How does a small helical protein hold on to a surface where oily and charged side chains lie side by side? Covering leucines, methionines and tyrosines can pay well, but covering a charge without giving it a partner costs energy. That is the problem posed by our target, an RNA polymerase sigma factor 70 region 4 type 2 domain-containing protein from Eubacteriales. All the structures and binding outcomes here are computed, not measured.

Here is the target: MGRKMNMIDFTESFFNDDYSAMDGFDREKAKQKALEAVVPLIMDNELSRKQSICLRYKYINNKNQTEIAKILKLSQPTVSRHISAAKDIMNNSLKYCYIALSTAIDEYERLGDSH

And here is our starting minibinder, 85 residues long: MSREERERLKEAIAEAIASGEIDFFDLYYRMENSGTPIEELVEELAPKLLGEMPPPSEATKELLRRLLAFLLGSFRRAFKRYLSQ

Here is the predicted structure of the unmutated complex.
């Protein structure tokens, strides 16, 4: 996927408003790496196998919940429950990832005055 | 933008993530399968989050749009890479 100026400017503008001490390219790469690292960890460590499989079928393979239920030999309410629970787990984990990221950005702003 | 405005914005976004008001998976579906541009999703979400805050400055509105675009784009890449073959 090519990098468009608008995508780069969007991310750089976020840093440039508040984080003048960081190299713009390195800041962008660091933010991307943080989220790319944490999502697989959440999927591998916090979700059950059935929760992960239901998310894959629904959002990658575009199956509706009735189709997923047939594939997995589960009831539709059970599939719905797996998807809802998986989303709740992901949402809670992503909240903390966002808090950590935004806190780190604030700390870079403070430390930019020290070195 | 004041430090207090920045902190309130961060808290609003974190709560919207936790509550599912920012529903990353449904937004992923809309980006990948309906072809909805990230910019359209940002404009849909931003007023909802701003309506939960004291009257925001223009700097706050712009920062919110930029953060949302970053979050949606980063999640899209991470989730697609992890779950795609």
């Amino acid at each position: 996927m090519g990098r468009k100026m608008n995508m780069i400017d969007f991310t750089e503008s976020f840093f440039n408003d508040d984080y003048s001490a960081m190299d713009g390219f390195d800041r962008e790469k660091a933010k991307q790496k943080a989220l790319e690292a944490v999502v697989p960890l959440i999927m591998d460590n916090e979700l059950s196998r059935k929760q992960s499989i239901c998310l894959r079928y629904k959002y990658i393979n575009n199956k509706n919940q009735t189709e997923i239920a047939k594939i997995l030999k589960l009831s539709q309410p059970t599939v719905s429950r797996h998807i809802s629970a998986a989303k709740d787990i992901m949402n809670n984990s992503l909240k903390y990832c966002y808090i950590a990221l935004s806190t780190a950005i604030d700390e870079y702003e403070r430390l930019g005055d020290s070195h | 933008m004041s430090r207090e405005e920045r902190e309130r914005l961060k808290e609003a976004i974190a709560e919207a993530i936790a509550s599912g008001e920012i529903d990353f998976f449904d937004l992923y579906y809309r980006m990948e399968n309906s072809g909805t541009p990230i910019e359209e999703l940002v404009e849909e979400l931003a007023p909802k989050l701003l309506g939960e805050m004291p009257p925001p400055s223009e700097a706050t509105k712009e920062l919110l749009r930029r953060l949302l675009a970053f979050l949606l784009g980063s999640f899209r890449r991470a989730f697609k890479r992890y779950l795609s073959q």

Each design mutates the parent sequence, meaning the best binder so far, and is compared with it.

## K10→F/R66→E

We begin with K10, on the binder's first helix, which lies against target S102 and pairs with D106, and R66, on its fourth helix, which pairs with target D17. When K10→F/R66→E is applied, contact with the target should weaken. No reliable bound arrangement emerges, so we have no new contacts to inspect. Losing both salt bridges may be the cause, and we keep the parent.

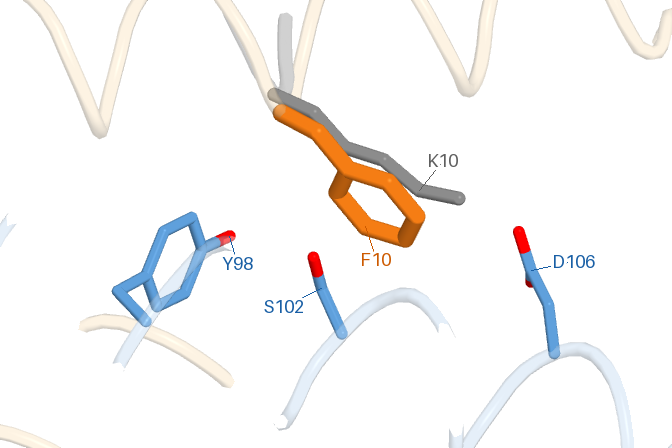
K10→F beside target Y98, S102 and D106, with the old side chain in gray, the new one in orange and target residues in blue. These views use one predicted model apiece and draw its polar contacts as dashes; the text follows the consensus of the predictions, so the two can differ.

## Y29→W/A69→E

On the binder's second helix, Y29 rests on target Y59, while A69, on the fourth, has no lasting contact. Predicted binding after Y29→W/A69→E is about unchanged. Tryptophan keeps the Y59 contact and adds a hydrogen bond to target N62, and the glutamate finds no steady partner. Neither is carried forward.

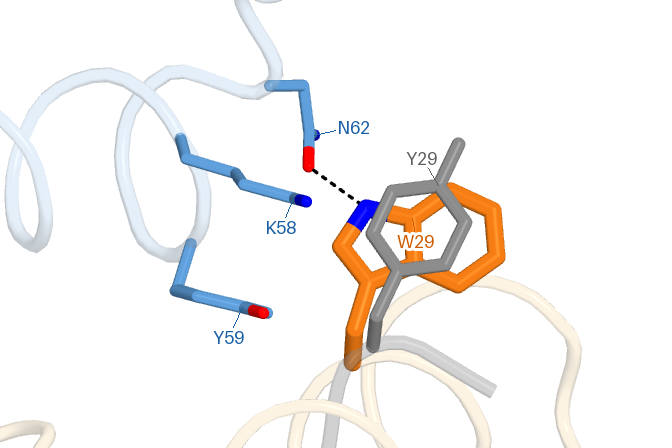
Y29→W with target K58, Y59 and N62.

## F70→E/Y82→W

Both positions are on the fourth helix. F70 lies against target K31, L35 and L101, and Y82 covers target P40, M43 and D44, hydrogen bonding to the last. F70→E/Y82→W is predicted to strengthen binding, and this becomes the parent sequence.

The tryptophan keeps the D44 hydrogen bond and extends to target S52, L55 and R56, so its larger ring plausibly fills this patch better. E70 touches target Q32 but sits near the like-charged E28. Because the mutations come together, we cannot divide the credit.

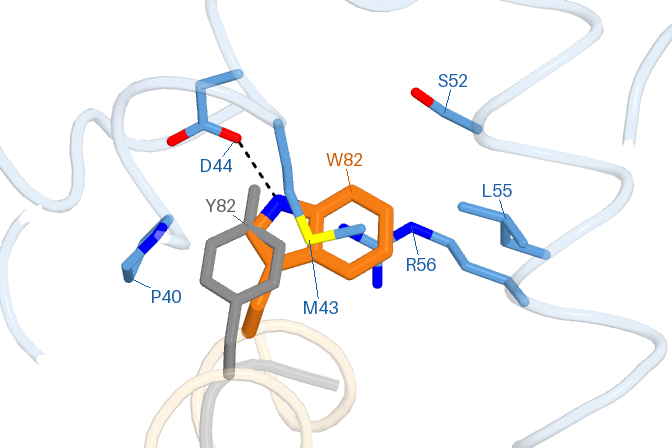
Y82→W among target P40, M43, D44, S52, L55 and R56.

## L71→R

Next door, binder L71 only grazes target Q32 and L35. The L71→R form is expected to perform worse than the parent sequence. Arginine pairs with target E28 and hydrogen bonds to Y98, but binder I13, I17 and R81 each lose a contact. Perhaps the long, charged side chain disturbs the surrounding fit. Leucine stays.

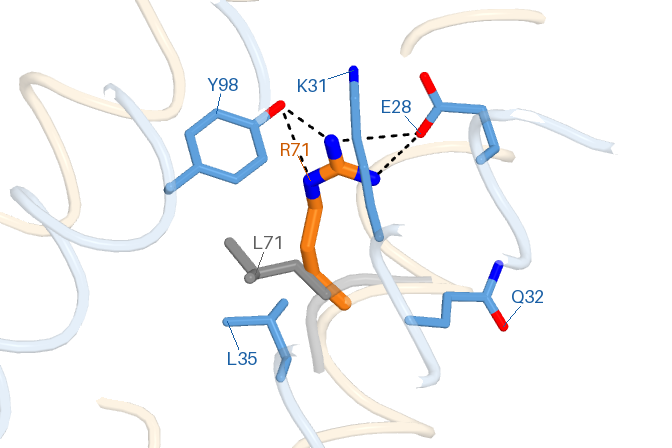
L71→R with target E28, K31, Q32, L35 and Y98.

## F25→N/R81→N

F25, on the binder's second helix, nestles among target M43, L55, Y59, K87 and M90. R81, on the fourth, pairs with target E36. With F25→N/R81→N, binding would probably be severely compromised. The complex can no longer be modelled with confidence. A small amide is presumably a poor filler for that oily pocket, though the salt bridge may matter too. We discard both.

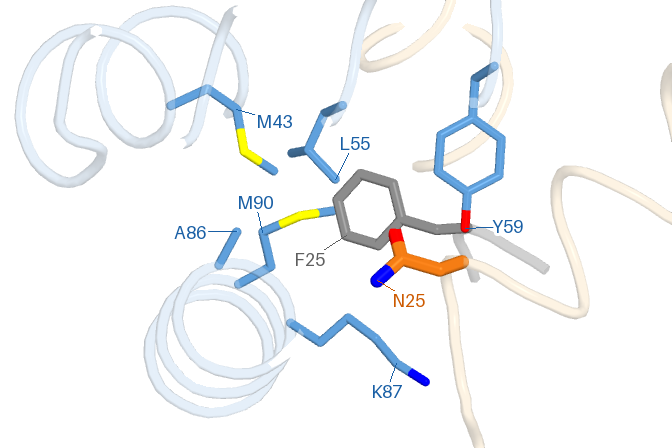
F25→N with target M43, L55, Y59, K87 and M90.

## F25→D

Now we mutate that pocket-filling phenylalanine alone. Relative to the parent sequence, F25→D seems, in the model, to disfavor complex formation. Aspartate pairs with target K58 and hydrogen bonds to Y59, but gives up M43, L55 and M90. The new polar contacts apparently cannot repay the lost hydrophobic burial, so F25 remains.

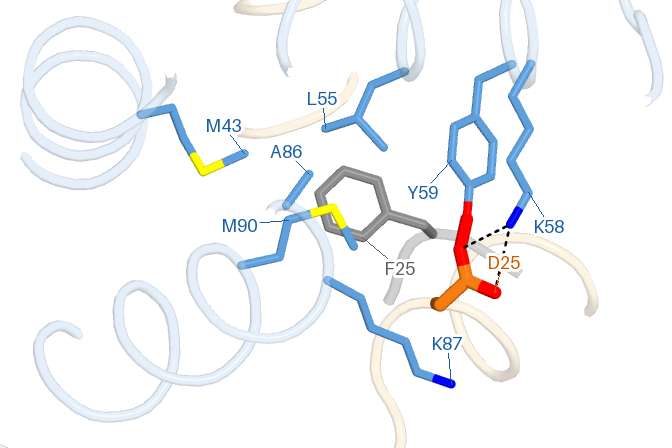
F25→D with target M43, L55, K58, Y59, K87 and M90.

## G20→T

In the loop after the binder's first helix, G20 just brushes target N91. When G20→T is applied, the modelled grip on the target strengthens, and we have a new parent. Threonine settles against N91, and binder I17 and I22 gain backbone hydrogen bonds to that same asparagine. Replacing a flexible glycine may steady the loop in a shape that suits N91.

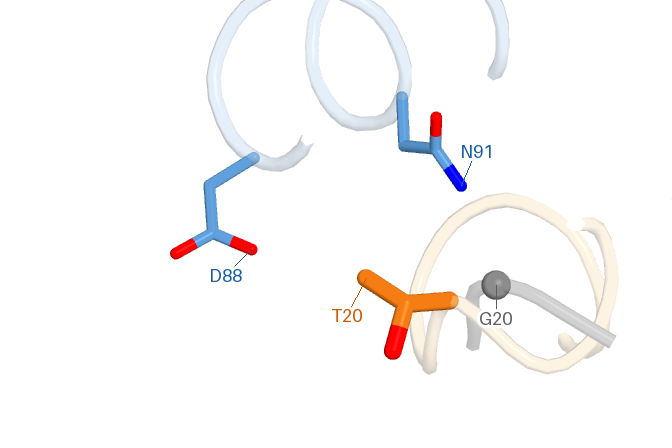
G20→T near target D88 and N91.

## K10→Y

We return to binder K10, with its contact to target S102 and salt bridge to D106. Predicted binding after K10→Y is improved, so tyrosine joins the parent sequence. Its ring spans target Y98, S102 and D106, while binder R6 takes over the salt bridge and R66 pairs with target E28.

The added packing likely helps. Phenylalanine here was part of a design that fared worse, but it came with R66→E, so we cannot say the hydroxyl is what matters.

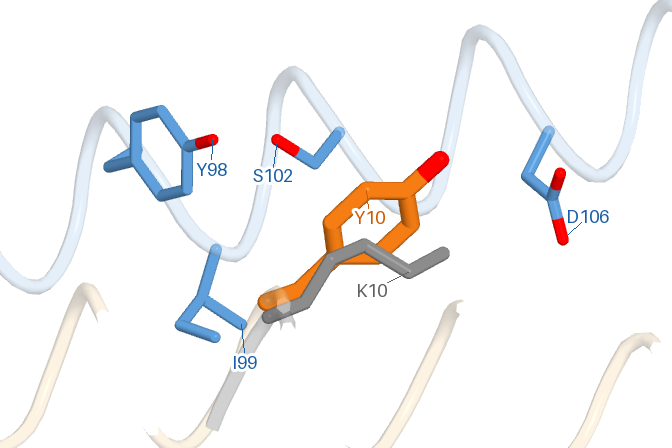
K10→Y with target Y98, I99, S102 and D106.

## R66→F/L71→Y

On the fourth helix, R66 now pairs with target E28, and L71 leans on target Y98. R66→F/L71→Y is predicted to weaken binding greatly. F66 merely touches E28, while Y71 reaches target L35, L94 and Y98 and hydrogen bonds to the L94 backbone. The lost charge pair or crowding at 71 could be responsible, and we keep neither mutation.

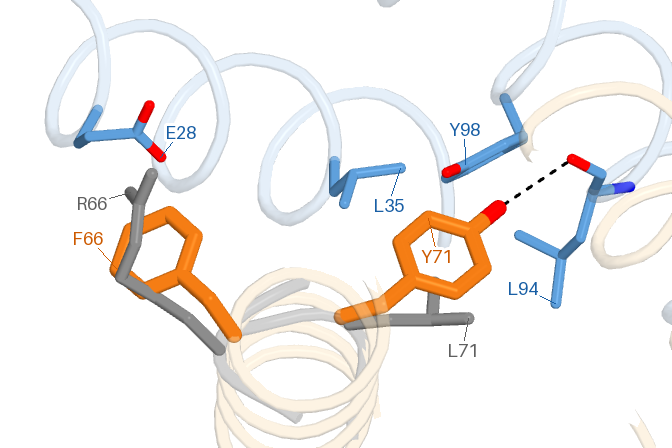
R66→F/L71→Y with target E28, L35, L94 and Y98.

## E70→N

Binder E70 sits close to target E28, negative charge beside negative charge. The E70→N form is expected to perform far worse than the parent sequence. Asparagine hydrogen bonds to E28, but binder R66 loses its salt bridge there, and binder I17 leaves target Y98. Glutamate may help organize nearby charges, although the contacts do not fully explain so large a drop. E70 stays.

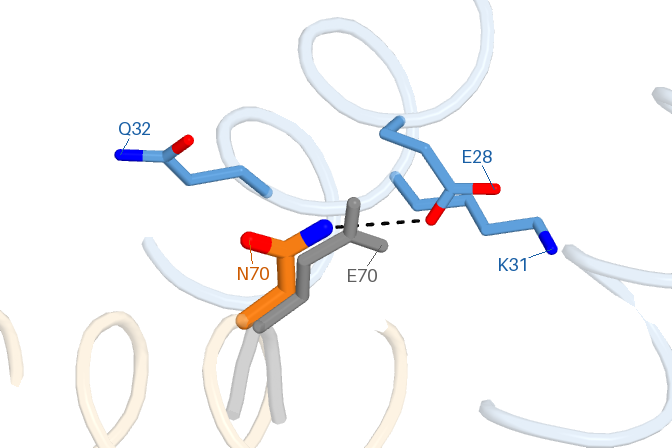
E70→N with target E28, K31 and Q32.

## R3→Q/L83→D

These mutations lie at opposite ends of the binder. R3 pairs with target D106 and E107, close to R110, and L83 lies over target R56, Y59 and I60. With R3→Q/L83→D, binding would probably be badly compromised. The binder shifts on the target: Q3 hardly reaches R110, and D83 pairs with R56 but leaves Y59. Lost salt bridges and a charge beside oily I60 are both plausible causes. The parent stands.

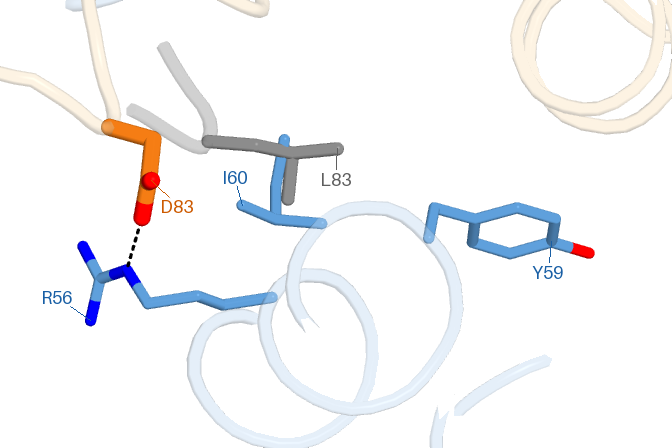
L83→D with target R56, Y59 and I60.

## R77→K

R77, on the binder's fourth helix, forms a salt bridge with target E36. Relative to the parent sequence, R77→K seems to leave predicted complex formation unaffected. Lysine makes the same pairing, suggesting that either positive side chain will serve. We keep arginine.

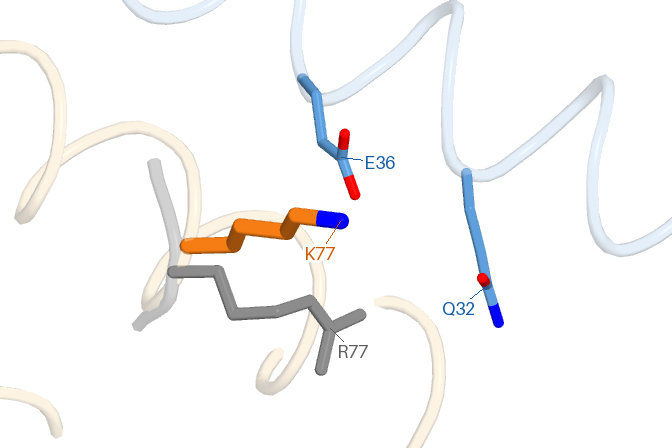
R77→K with target Q32 and E36.

## F75→Y

On the same helix, F75 sits against target V39 and M90. When F75→Y is applied, predicted binding weakens sharply. The ring moves over to target L35 and L94, and binder I22 and F24 lose contacts with target N91. The added hydroxyl finds no hydrogen bond on the target and probably does not fit this nonpolar spot, so phenylalanine stays.

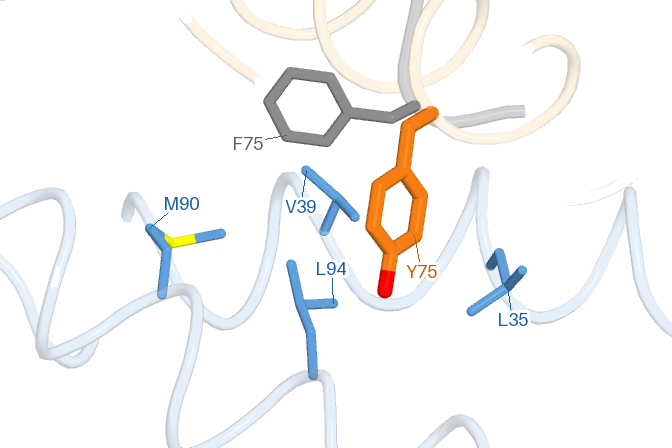
F75→Y among target L35, V39, M90 and L94.

## T20→W/L83→W

In the current parent, loop residue T20 lightly touches target D88 and N91, and L83 covers target R56, Y59 and I60. Predicted binding after T20→W/L83→W is greatly reduced. W20 spreads across target S84, K87, D88 and N91, hydrogen bonding to D88, but W83 loses Y59, and binder I17, F24 and R66 lose contacts too. Either bulky ring may unseat the rest of the binder, and both are dropped.

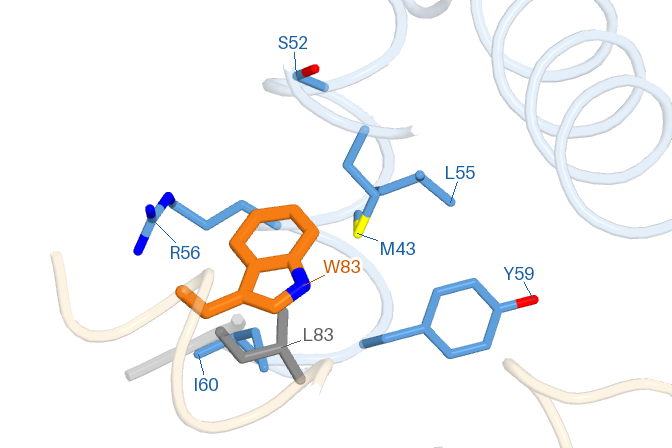
L83→W with target R56, Y59 and I60.

## N33→I

N33, on the binder's second helix, hydrogen bonds to target N62, which lies in a loop. N33→I is predicted to leave binding about as it is. Isoleucine barely reaches N62, so that hydrogen bond seems to be worth little, perhaps because water competes for it. The parent is retained.

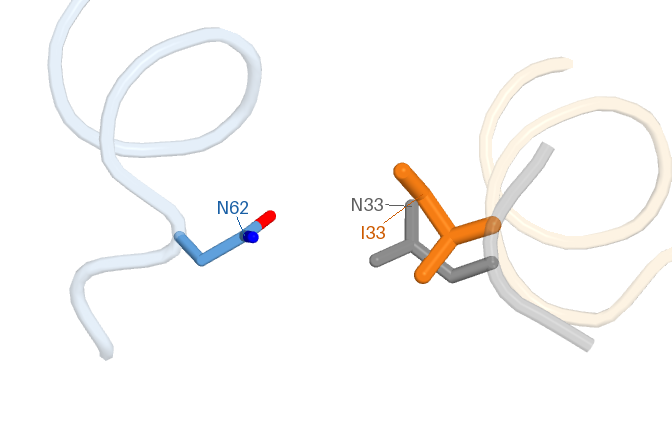
N33→I beside target N62.

## A18→G/A78→G

A18, on the binder's first helix, touches target K95, and A78, on the fourth, touches target E36 and V39. The A18→G/A78→G form is expected to perform better than the parent sequence, and replaces it.

Both glycines make only faint contact, but binder E15 now pairs with target K95, and binder S74 hydrogen bonds to the backbone of target Q32. Glycine usually destabilizes helices, yet here removing a methyl group, at one site or both, may let the surfaces settle closer.

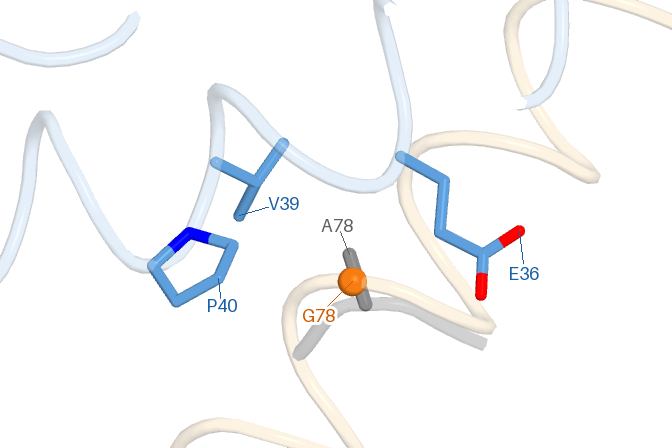
A78→G facing target E36, V39 and P40.

## E7→R/L67→E

E7, on the binder's first helix, sits near the like-charged target D106. L67, on the fourth, skims target E28, K31 and Y98. With E7→R/L67→E, binding would probably be improved, and we carry both forward. R7 turns a repulsion into a salt bridge with D106, while E67 pairs with K31 and hydrogen bonds to Y98. Better charge matching is the likely reason, though neither mutation is tested alone.

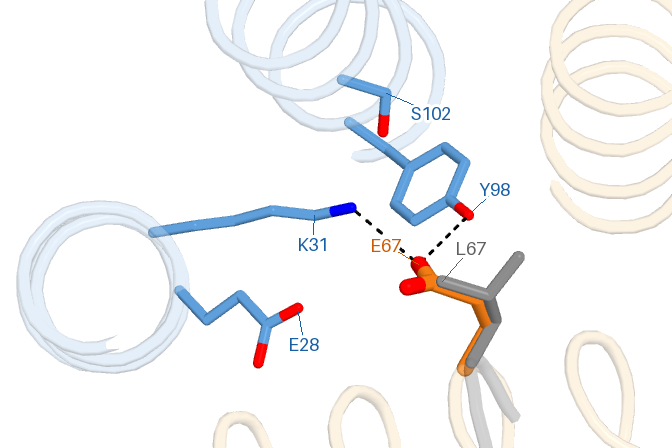
L67→E with target E28, K31, Y98 and S102.

## R3→P/F24→I

Binder R3 pairs with target D106 and lies against R110, while F24, on the second helix, touches target N91 and L94. Relative to the parent sequence, R3→P/F24→I seems to leave predicted complex formation unaffected. P3 has no steady contact, I24 only grazes N91, and the backbone hydrogen bonds to N91 disappear. The contacts do not explain why so little changes, and the parent stays.

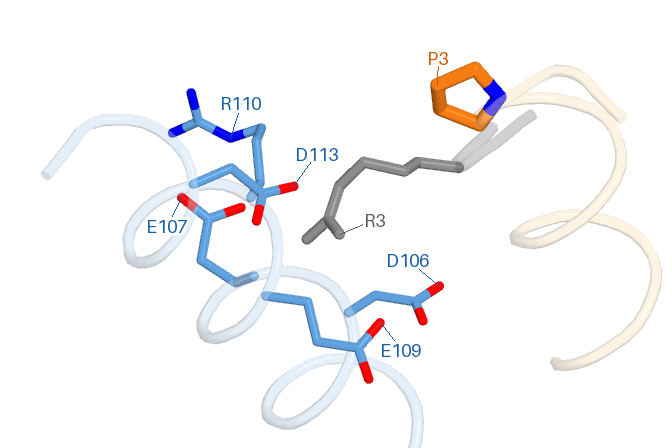
R3→P near target D106, E107 and R110.

## What the predictions favor

The best design carries E7→R/K10→Y/A18→G/G20→T/L67→E/F70→E/A78→G/Y82→W. It has a confidently modelled interface and is predicted to bind far better than our starting point.

Its sequence is: MSREERRRLYEAIAEAIGSTEIDFFDLYYRMENSGTPIEELVEELAPKLLGEMPPPSEATKELLRRELAELLGSFRRGFKRWLSQ

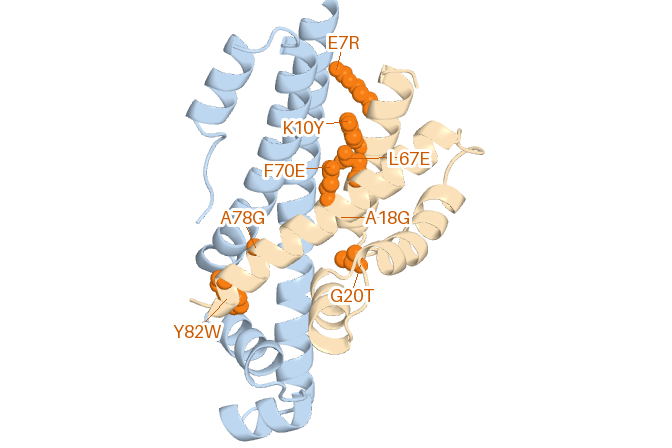
The final complex, with the target in pale blue, the binder in pale orange and side chains that differ from the start as orange spheres.

So what does this target want? The predictions favor well-fitted hydrophobic side chains at the center: phenylalanine at binder 25 among target M43, L55, Y59 and M90, and phenylalanine at 75 against target V39 and M90. Tyrosine at 10 covers target Y98. The best design also has tryptophan at 82 reaching target L55 and R56, with leucines retained at 71 and 83.

Around that center, they favor threonine at binder 20 beside target N91, and glutamate over asparagine at 70. As pairs, they favor glycines at 18 and 78, and arginine at 7 with glutamate at 67, facing target D106 and K31. Positive residues at 66 and 77 meet target E28 and E36, while positions 3, 24, 29 and 33 look more forgiving.

They disfavor a small polar residue at 25, a hydroxyl on the ring at 75 and arginine at 71. Designs with aspartate or tryptophan at 83, or tyrosine at 71, also fare poorly, though always alongside another mutation. Above all, a new salt bridge or hydrogen bond seems a poor trade when it costs the packing around it.